# An antibody Fv against a Streptomyces SLT domain protein

The target was a transglycosylase SLT domain-containing protein from Streptomyces.

Target sequence: MRRRIRAVFIEAPDRAVAIADCQSFLDPPHILPNINGTRNWGLFQISDARLKELGGTPGKALDPEWNIHAAKRLWSRDRDFGDWPHCDRAFRGSPSPSPSP

Starting Fv, with VH and VL each numbered sequentially: VH: DVQLQESGPSLVKPSQTLSLTCSVTGDSDSELLWSWIRKFPGNRLEYMGYVLNSGSTYYNPSLKSRISITRDTSKNQYYLDLNSVTTEDTATYYCANEGFDYWGQGTLVTVSA VL: DIVLTQSPATLSVTPGNSVSLSCRASQSVLDYLHWYQQKSHESPRLLIKFATTLESGIPSRFSGSGSGTDFTLSINSVETEDFGMYFCQQVFRNPWTFGGGTKLEIK

Backbone model:
């Protein structure tokens, strides 16, 4: 799994792997239900709202290739990991990482 | 409001495949995920796995590729197959919806020669 | 796998008294923990979802507390219909797991 993530996130390969590990334990079928009835899906824990924006479905979100590429599209908007703020922050024990690709 | 009911044989011989059906009625259009759970003698519960309406599945690694969960959305039915059973697979089998607020009544399956 | 340890294994109580049941997780599950009641020959009944949220139709004498690794189900003024098995379940990490249960019985 780590190699597949690195191959897509060539700008920040180690960080992308660390985000996915923090979000899902690198477990493609990982689903987190939220109390408000929404869910986070797969390797990068893509939310129902982001799935709708990306034209995805729950089944696609549990496919590792689709999930990784969906996460790359989200990353590419601001070229940072701002869609994953908790795991991005937790990664350092310190302030946010560099926002550059 | 969703109603679930398990059906299938109550007795299976060792080395055979255990096959159960979960039949779903009521207002199930908002449900995405259907689970199988079993309760062993001695009150131990084990989460077996799920199937999404899309056909995507998750299986507990403890069942090692012996398990298959499938669905027929046209019949609103969800199927459990457990291969190569032993007496240790004797349990009450349940299906449940995503929120676990609706369960079937359970079906006891005994694995015995 | 995340192990859920429930204690005590058996709890004897006189109706009208209050009790607390413990569920301890081997690692943090945040608030992704559910509580169930199961009586003989019945299906599990969801009581509490997400550690603290009372399921619709469950009497208000039931309440849940805790987060992370330590969780408590409380029953204020136990009634005779409350006797049976109680289970916790985590839905934080695959595979989803259940605790070993606490039997609540009449003293």
């Amino acid at each position: 799994m780590r190699r597949r993530i690195r191959a897509v996130f060539i700008e920040a390969p180690d960080r992308a792997v660390a985000i996915a590990d923090c979000q899902s334990f690198l477990d493609p079928p990982h689903i987190l239900p939220n109390i408000n009835g929404t869910r986070n899906w797969g390797l990068f824990q893509i939310s129902d709202a982001r799935l709708k924006e990306l034209g995805g479905t729950p089944g696609k979100a549990l496919d590792p290739e689709w999930n990784i590429h969906a996460a790359k599209r989200l990353w590419s908007r601001d070229r940072d990991f701002g869609d994953w703020p908790h795991c991005d922050r937790a990664f350092r024990g310190s302030p946010s990482p560099s926002p550059s690709p | 409001d969703v109603q679930l009911q398990e059906s299938g044989p109550s007795l299976v011989k060792p080395s055979q495949t255990l096959s159960l059906t979960c039949s779903v009625t009521g207002d199930s259009d908002s449900e995405l995920l259907w689970s199988w759970i079993r309760k062993f003698p001695g009150n131990r519960l084990e989460y077996m796995g799920y199937v999404l309406n899309s056909g995507s599945t998750y299986y507990n690694p403890s069942l090692k590729s012996r398990i298959s969960i499938t669905r027929d959305t046209s019949k609103n039915q969800y199927y459990l197959d457990l291969n190569s059973v032993t007496t240790e697979d004797t349990a009450t089998y349940y299906c449940a919806n995503e929120g676990f607020d609706y369960w079937g009544q359970g079906t006891l399956v005994t694995v015995s020669a | 796998d995340i192990v859920l340890t429930q204690s005590p294994a058996t709890l004897s109580v006189t109706p009208g008294n209050s009790v607390s049941l413990s569920c301890r997780a081997s690692q943090s599950v945040l608030d992704y923990l559910h509580w169930y009641q199961q009586k003989s020959h019945e299906s599990p009944r969801l009581l509490i979802k997400f550690a603290t949220t009372l399921e619709s139709g469950i009497p208000s004498r039931f309440s849940g507390s805790g987060s992370g690794t330590d969780f408590t189900l409380s029953i204020n003024s136990v009634e005779t219909e409350d006797f049976g098995m109680y289970f916790c379940q985590q839905v934080f990490r695959n595979p989803w797991t259940f605790g070993g249960g606490t039997k609540l019985e009449i003293k």

Nothing was measured at the bench, and all structures and effects on binding described here are computed predictions.

## The CDR-H3 loop and the surrounding aromatics

Round 1 put aspartate in place of VH Glu98, phenylalanine in place of VH Gly99 and aspartate in place of VL Leu30. Only the glutamate had made steady contact, through a salt bridge to target Arg39. The predicted effect was positive, and the variant became the current lead. VH Asp98 kept the bridge, VH Phe99 lay against target Pro33, Gly37 and Arg39, and VL Asp30 made no lasting contact. The ring probably filled space that glycine had left empty, although packing also shifted elsewhere and no mutation was tested alone.

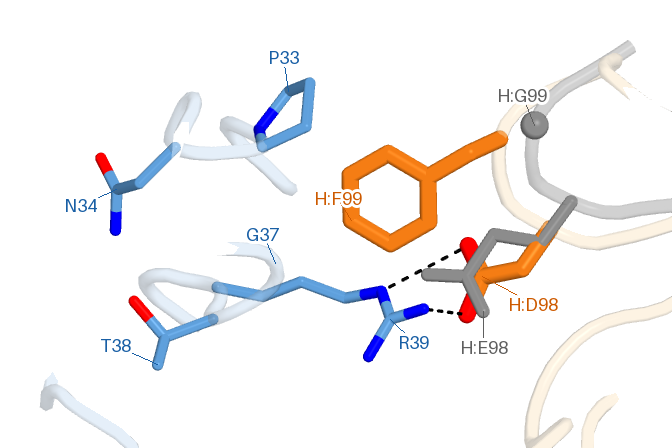
VH Phe99 and Asp98 (orange) in place of glycine and glutamate (gray), with target Pro33, Gly37 and Arg39 (blue). Throughout, dashed lines are the polar contacts of just the one model drawn; only those that persist from model to model count as bonds in the text.

Round 2 tried tryptophan in place of VH Tyr58, aspartate in place of VL Tyr32 and histidine in place of VL Arg93. On the target, the first had touched Pro29, the second Leu32 and Pro33, and the third Phe25. The variant greatly underperformed the current lead in silico and could not be placed reliably. A carboxylate facing nonpolar side chains was one possible cause.

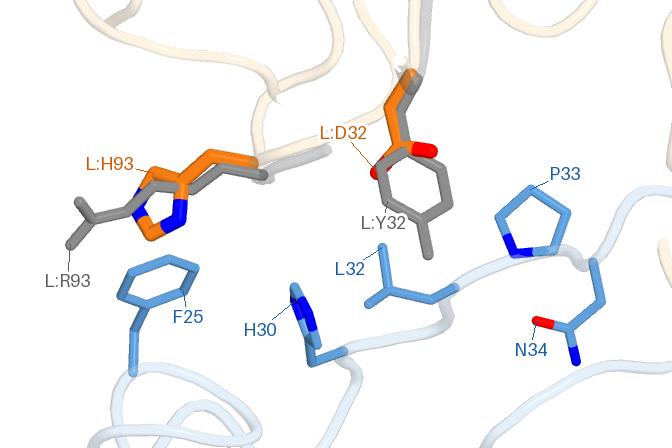
VL Asp32 and His93 near target Phe25, Leu32 and Pro33, overlaid on the earlier pose.

Round 3 set phenylalanine in place of VH Tyr50, which had contacted target Ile31 and Leu62 and hydrogen-bonded to the backbone of target Pro29. The mutation was predicted to stabilize the complex and was kept. The nonpolar contacts survived without the hydrogen bond, suggesting that the bond had not repaid the cost of stripping water from the hydroxyl.

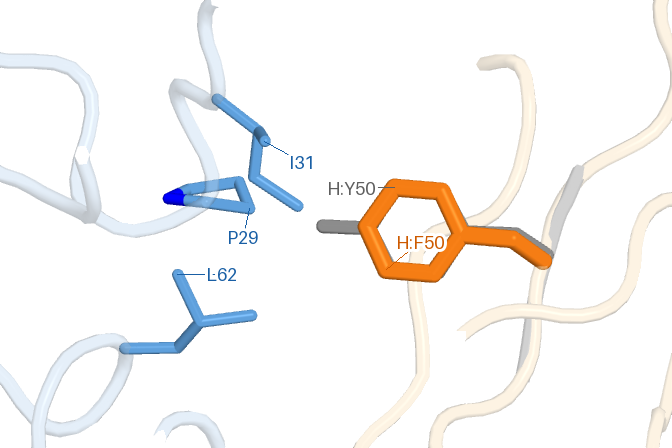
Phenylalanine in place of VH Tyr50, with target Pro29, Ile31 and Leu62.

Round 4 combined leucine in place of VH Phe50, glutamate in place of VH Asp98 and tryptophan in place of VL Tyr32. These positions had engaged the target at Ile31 and Leu62, at Arg39, and at Leu32 and Pro33, respectively. A large predicted loss followed, with no dependable binding geometry. Resizing two packed side chains may have spoiled the fit.

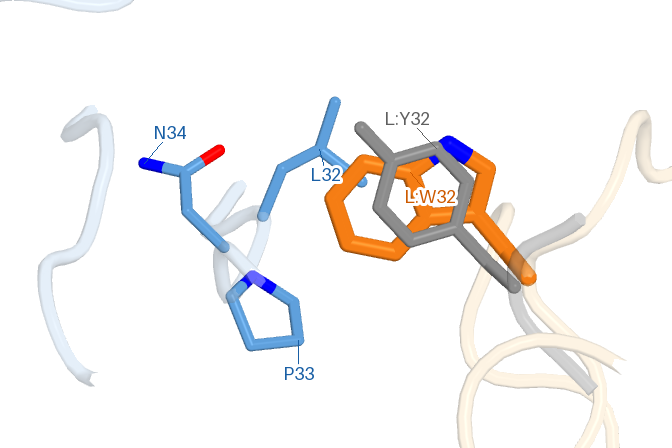
Tryptophan in place of VL Tyr32 near target Leu32, Pro33 and Asn34, overlaid on the earlier pose.

In round 5, serine stood in place of both VH Phe99, which had covered target Pro33, Gly37 and Arg39, and VL Arg93, which had leaned on target Phe25. The pair was predicted to be strongly deleterious, and the binding mode became uncertain. Serine was presumably too small to replace one or both surfaces.

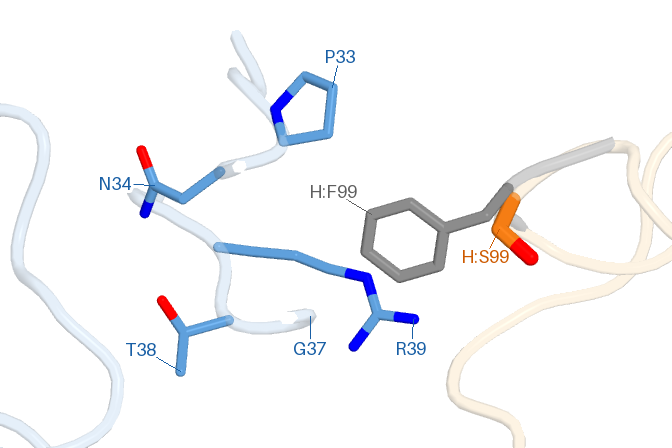
Serine in place of VH Phe99 near target Pro33, Gly37 and Arg39, overlaid on the earlier pose.

Round 6 introduced lysine in place of VH Tyr58, tyrosine in place of VL Phe50 and tryptophan in place of VL Arg93. Their respective target partners had been Pro29, the stretch from Pro33 to Ile35, and Phe25. The predicted effect was strongly negative, so the round 3 design remained the current lead. Without a trustworthy model of the complex, the cause could not be assigned.

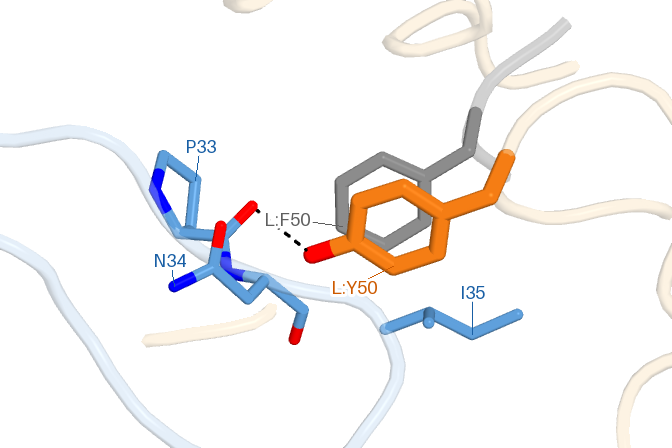
Tyrosine in place of VL Phe50, with target Pro33, Asn34 and Ile35.

## CDR-H2 and the target's Pro29 and Leu62

Round 7 put valine in place of VH Ser56, which had only grazed target Gly59, and tyrosine in place of VL Phe92, a neighbor of target Phe25. This variant outperformed the current lead in silico and replaced it. VH Val56 settled against Gly59 and Leu62 on a target helix, while VL Tyr92 kept the existing contact. The added nonpolar packing offered a plausible explanation, but the two mutations were not separated.

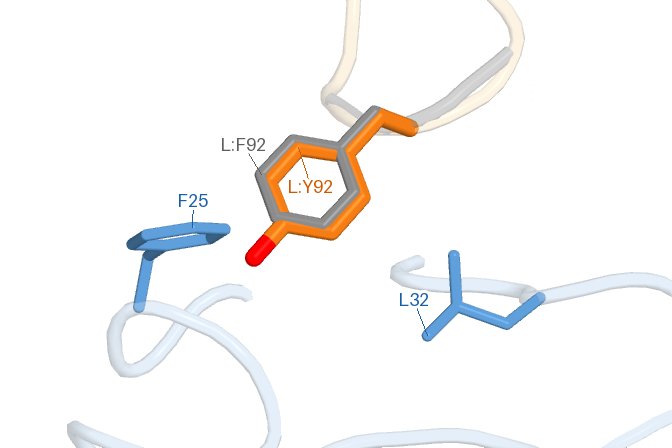
Tyrosine in place of VL Phe92, with target Phe25 and Leu32.

Round 8 tested serine in place of VH Tyr58, whose ring had rested on target Pro29. It was predicted to destabilize the complex severely and was dropped. Serine still reached the proline, but other contacts rearranged: VL Asn94 lost its hydrogen bond to target Asp27, VH Asp98 its backbone hydrogen bond to target Arg39, and VL Tyr32 its contact with target Pro33. Aromatic rings stack well on proline, and this one may have steadied the orientation of the whole Fv.

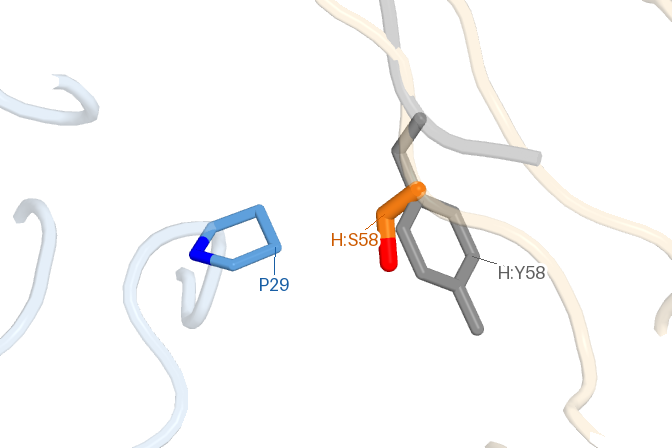
Serine in place of VH Tyr58, with target Pro29.

## Around the target's Ile35, Arg39 and Phe25

Round 9 brought aspartate in place of VH Glu31, glycine in place of VH Asn53 and isoleucine in place of VL Thr53. Only the threonine had a steady partner, target Ile35. The result was a predicted gain, and all three were carried forward. VL Ile53 met the same residue, perhaps as a better hydrophobic match. The VH positions still lacked steady contacts but could have acted indirectly.

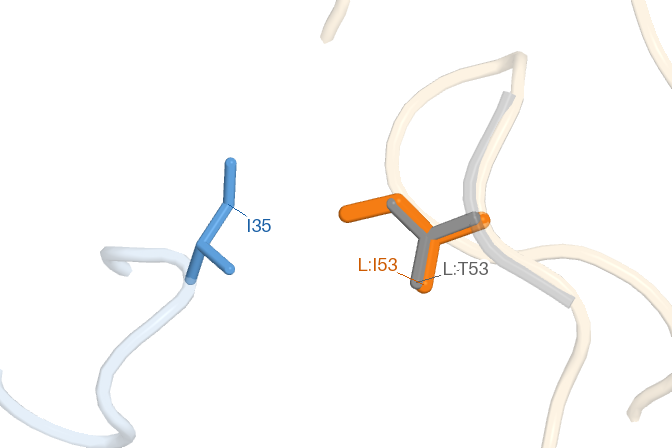
Isoleucine in place of VL Thr53, with target Ile35.

Round 10 examined valine in place of VH Asp98, the salt-bridge partner of target Arg39. The variant underperformed by a wide margin in silico and was set aside. Valine hardly reached the arginine and could not pair with its charge, which pointed to the lost bridge as the cause.

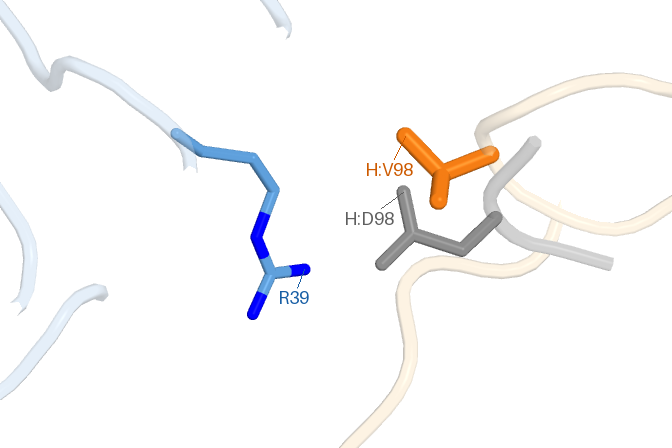
Valine in place of VH Asp98, with target Arg39.

Round 11 put serine in place of VL Thr52, which had no regular contact with the target. The mutation was predicted to be neutral and was not adopted. Serine found no partner either, so the missing methyl group apparently mattered little.

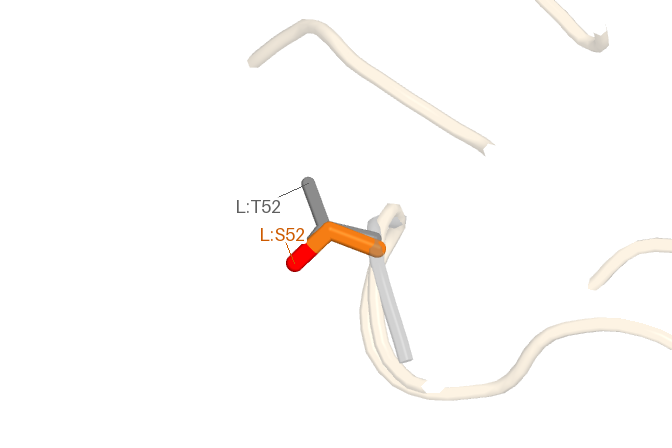
Serine in place of VL Thr52, with no target residue near enough to draw.

Round 12 joined methionine in place of VL Ile53 with tryptophan in place of VL Tyr92 and isoleucine in place of VL Arg93. The first had touched target Ile35, and the other two target Phe25. A large predicted loss left the current lead unchanged. No convincing bound arrangement emerged, so disruption around target Phe25 remained a conjecture.

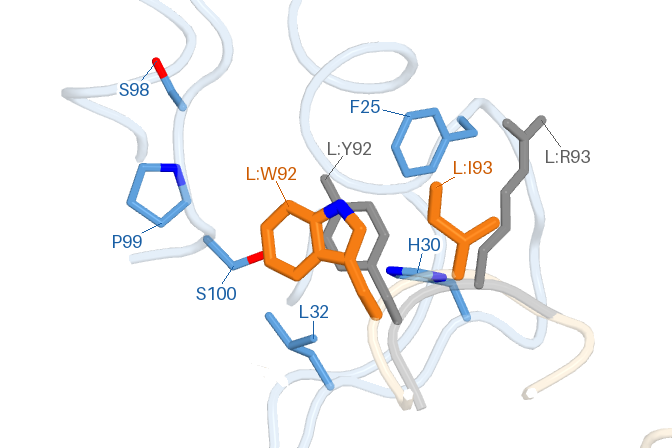
VL Trp92 and Ile93 in place of tyrosine and arginine, with target Phe25, His30 and Leu32.

Round 13 tried isoleucine in place of VL Tyr92, which lay against target Phe25. The predicted effect was negative, and tyrosine stayed. Isoleucine gave up that contact and gained a backbone hydrogen bond to target His30, seemingly a poor exchange for packing between two rings.

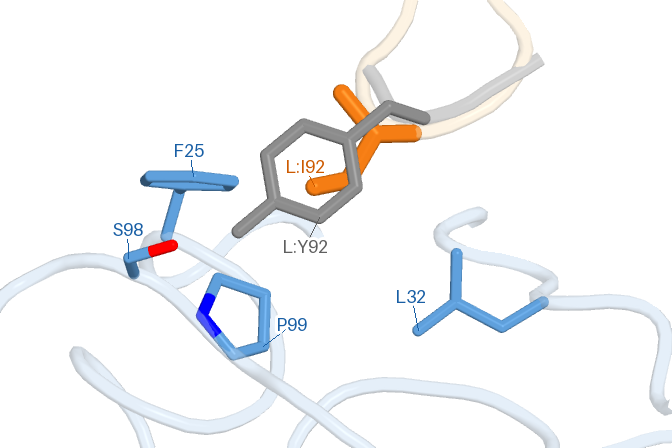
Isoleucine in place of VL Tyr92, with target Phe25 and Leu32.

## The target's Trp41 and the segments on either side

Round 14 set arginine in place of VH Leu32, which had contacted target Trp41. It was predicted to be beneficial and entered the current lead. The contacts did not explain this: the tryptophan packing disappeared, and the new positive charge sat near target Arg39, where repulsion would be expected.

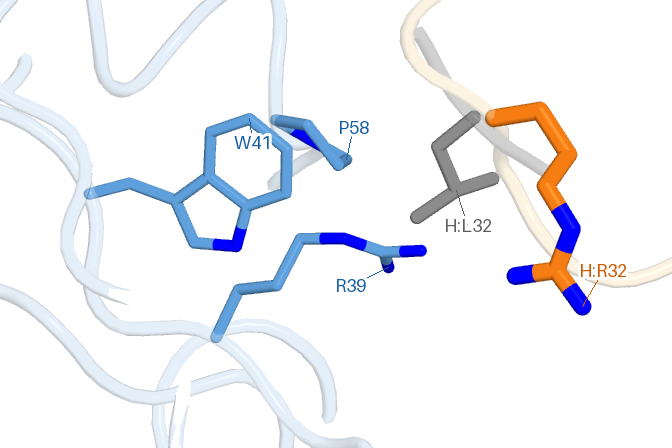
Arginine in place of VH Leu32, with target Arg39, Trp41 and Pro58.

Round 15 tested leucine in place of VL Ile53, the partner of target Ile35. The two performed about equally in silico, and isoleucine was retained. Leucine made the same contact, suggesting that the exact branching was unimportant.

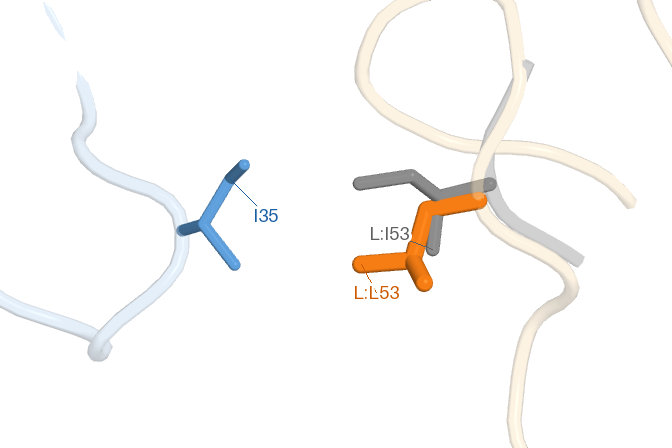
Leucine in place of VL Ile53, with target Ile35.

Round 16 introduced tyrosine in place of VH Leu52, which had nestled among target Trp41, Pro58 and Leu62. The mutation was predicted to be strongly deleterious and was discarded. Tyrosine kept the first two contacts but lost the third, so its long, flat side chain probably fitted this site less well.

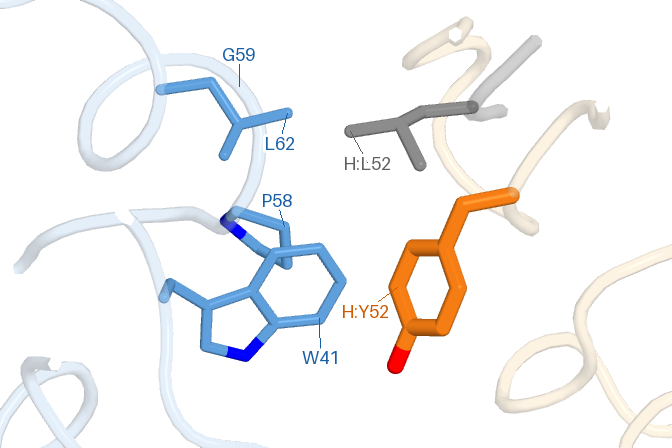
Tyrosine in place of VH Leu52, with target Trp41, Pro58 and Leu62.

Round 17 put glutamine in place of VH Val56, tryptophan in place of VH Phe99 and leucine in place of VL Tyr32. On the target, the valine had touched Gly59 and Leu62, the phenylalanine Pro33, Gly37 and Arg39, and the tyrosine Leu32 and Pro33. The combination produced a large predicted loss and was not kept. VH Gln56 lost target Leu62, whereas the other two retained their partners. That lost packing may have contributed, as may a poorer fit at the surviving contacts.

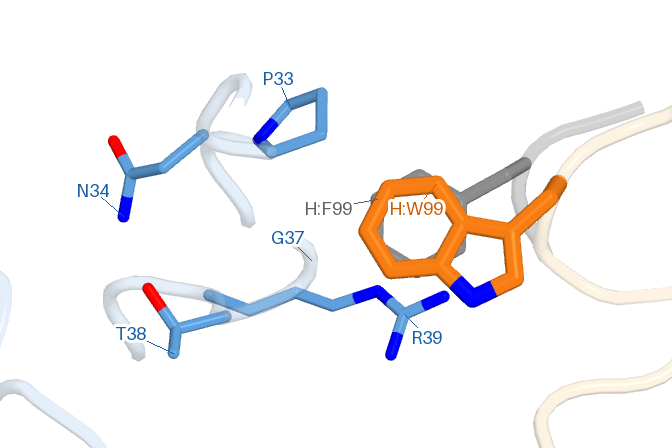
Tryptophan in place of VH Phe99, with target Pro33, Gly37 and Arg39.

## The interface as a whole

The best design was that of round 14, which also carried the mutations of rounds 1, 3, 7 and 9. It far outperformed the starting Fv in silico, and its interface was modelled with confidence.

Its sequence: VH: DVQLQESGPSLVKPSQTLSLTCSVTGDSDSDRLWSWIRKFPGNRLEYMGFVLGSGVTYYNPSLKSRISITRDTSKNQYYLDLNSVTTEDTATYYCANDFFDYWGQGTLVTVSA VL: DIVLTQSPATLSVTPGNSVSLSCRASQSVDDYLHWYQQKSHESPRLLIKFATILESGIPSRFSGSGSGTDFTLSINSVETEDFGMYFCQQVYRNPWTFGGGTKLEIK

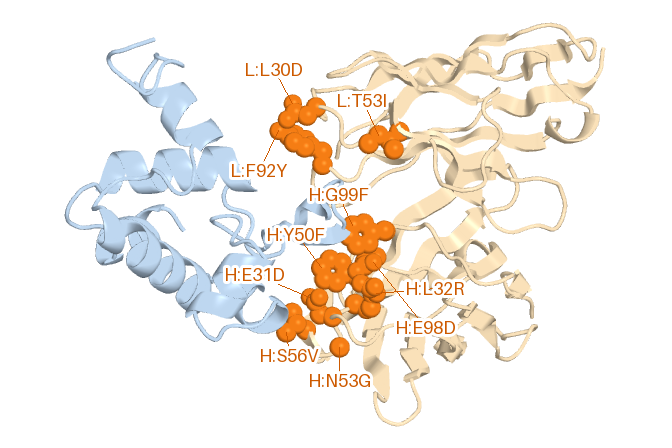
The final complex, with the target pale blue, the Fv pale orange and side chains that differ from the start as orange spheres.

The predictions favored a largely nonpolar interface with an acidic residue at VH 98 to pair with target Arg39. Around target Leu62 they favored phenylalanine over tyrosine at VH 50, with compact aliphatic side chains at VH 52 and VH 56. Aromatic rings were preferred at VH 58, against target Pro29, and at VL 92, against target Phe25. Isoleucine and leucine served about equally at VL 53 beside target Ile35, and arginine was favored at VH 32 for reasons that stayed unclear.

Support for keeping VH Phe99, VL Tyr32 and VL Phe50 around target Pro33, and VL Arg93 on target Phe25, came only from combined mutations. The clearest changes to avoid, according to the predictions, were removing the charge at VH 98, giving up the ring at VH 58 or VL 92, and placing a bulky ring at VH 52.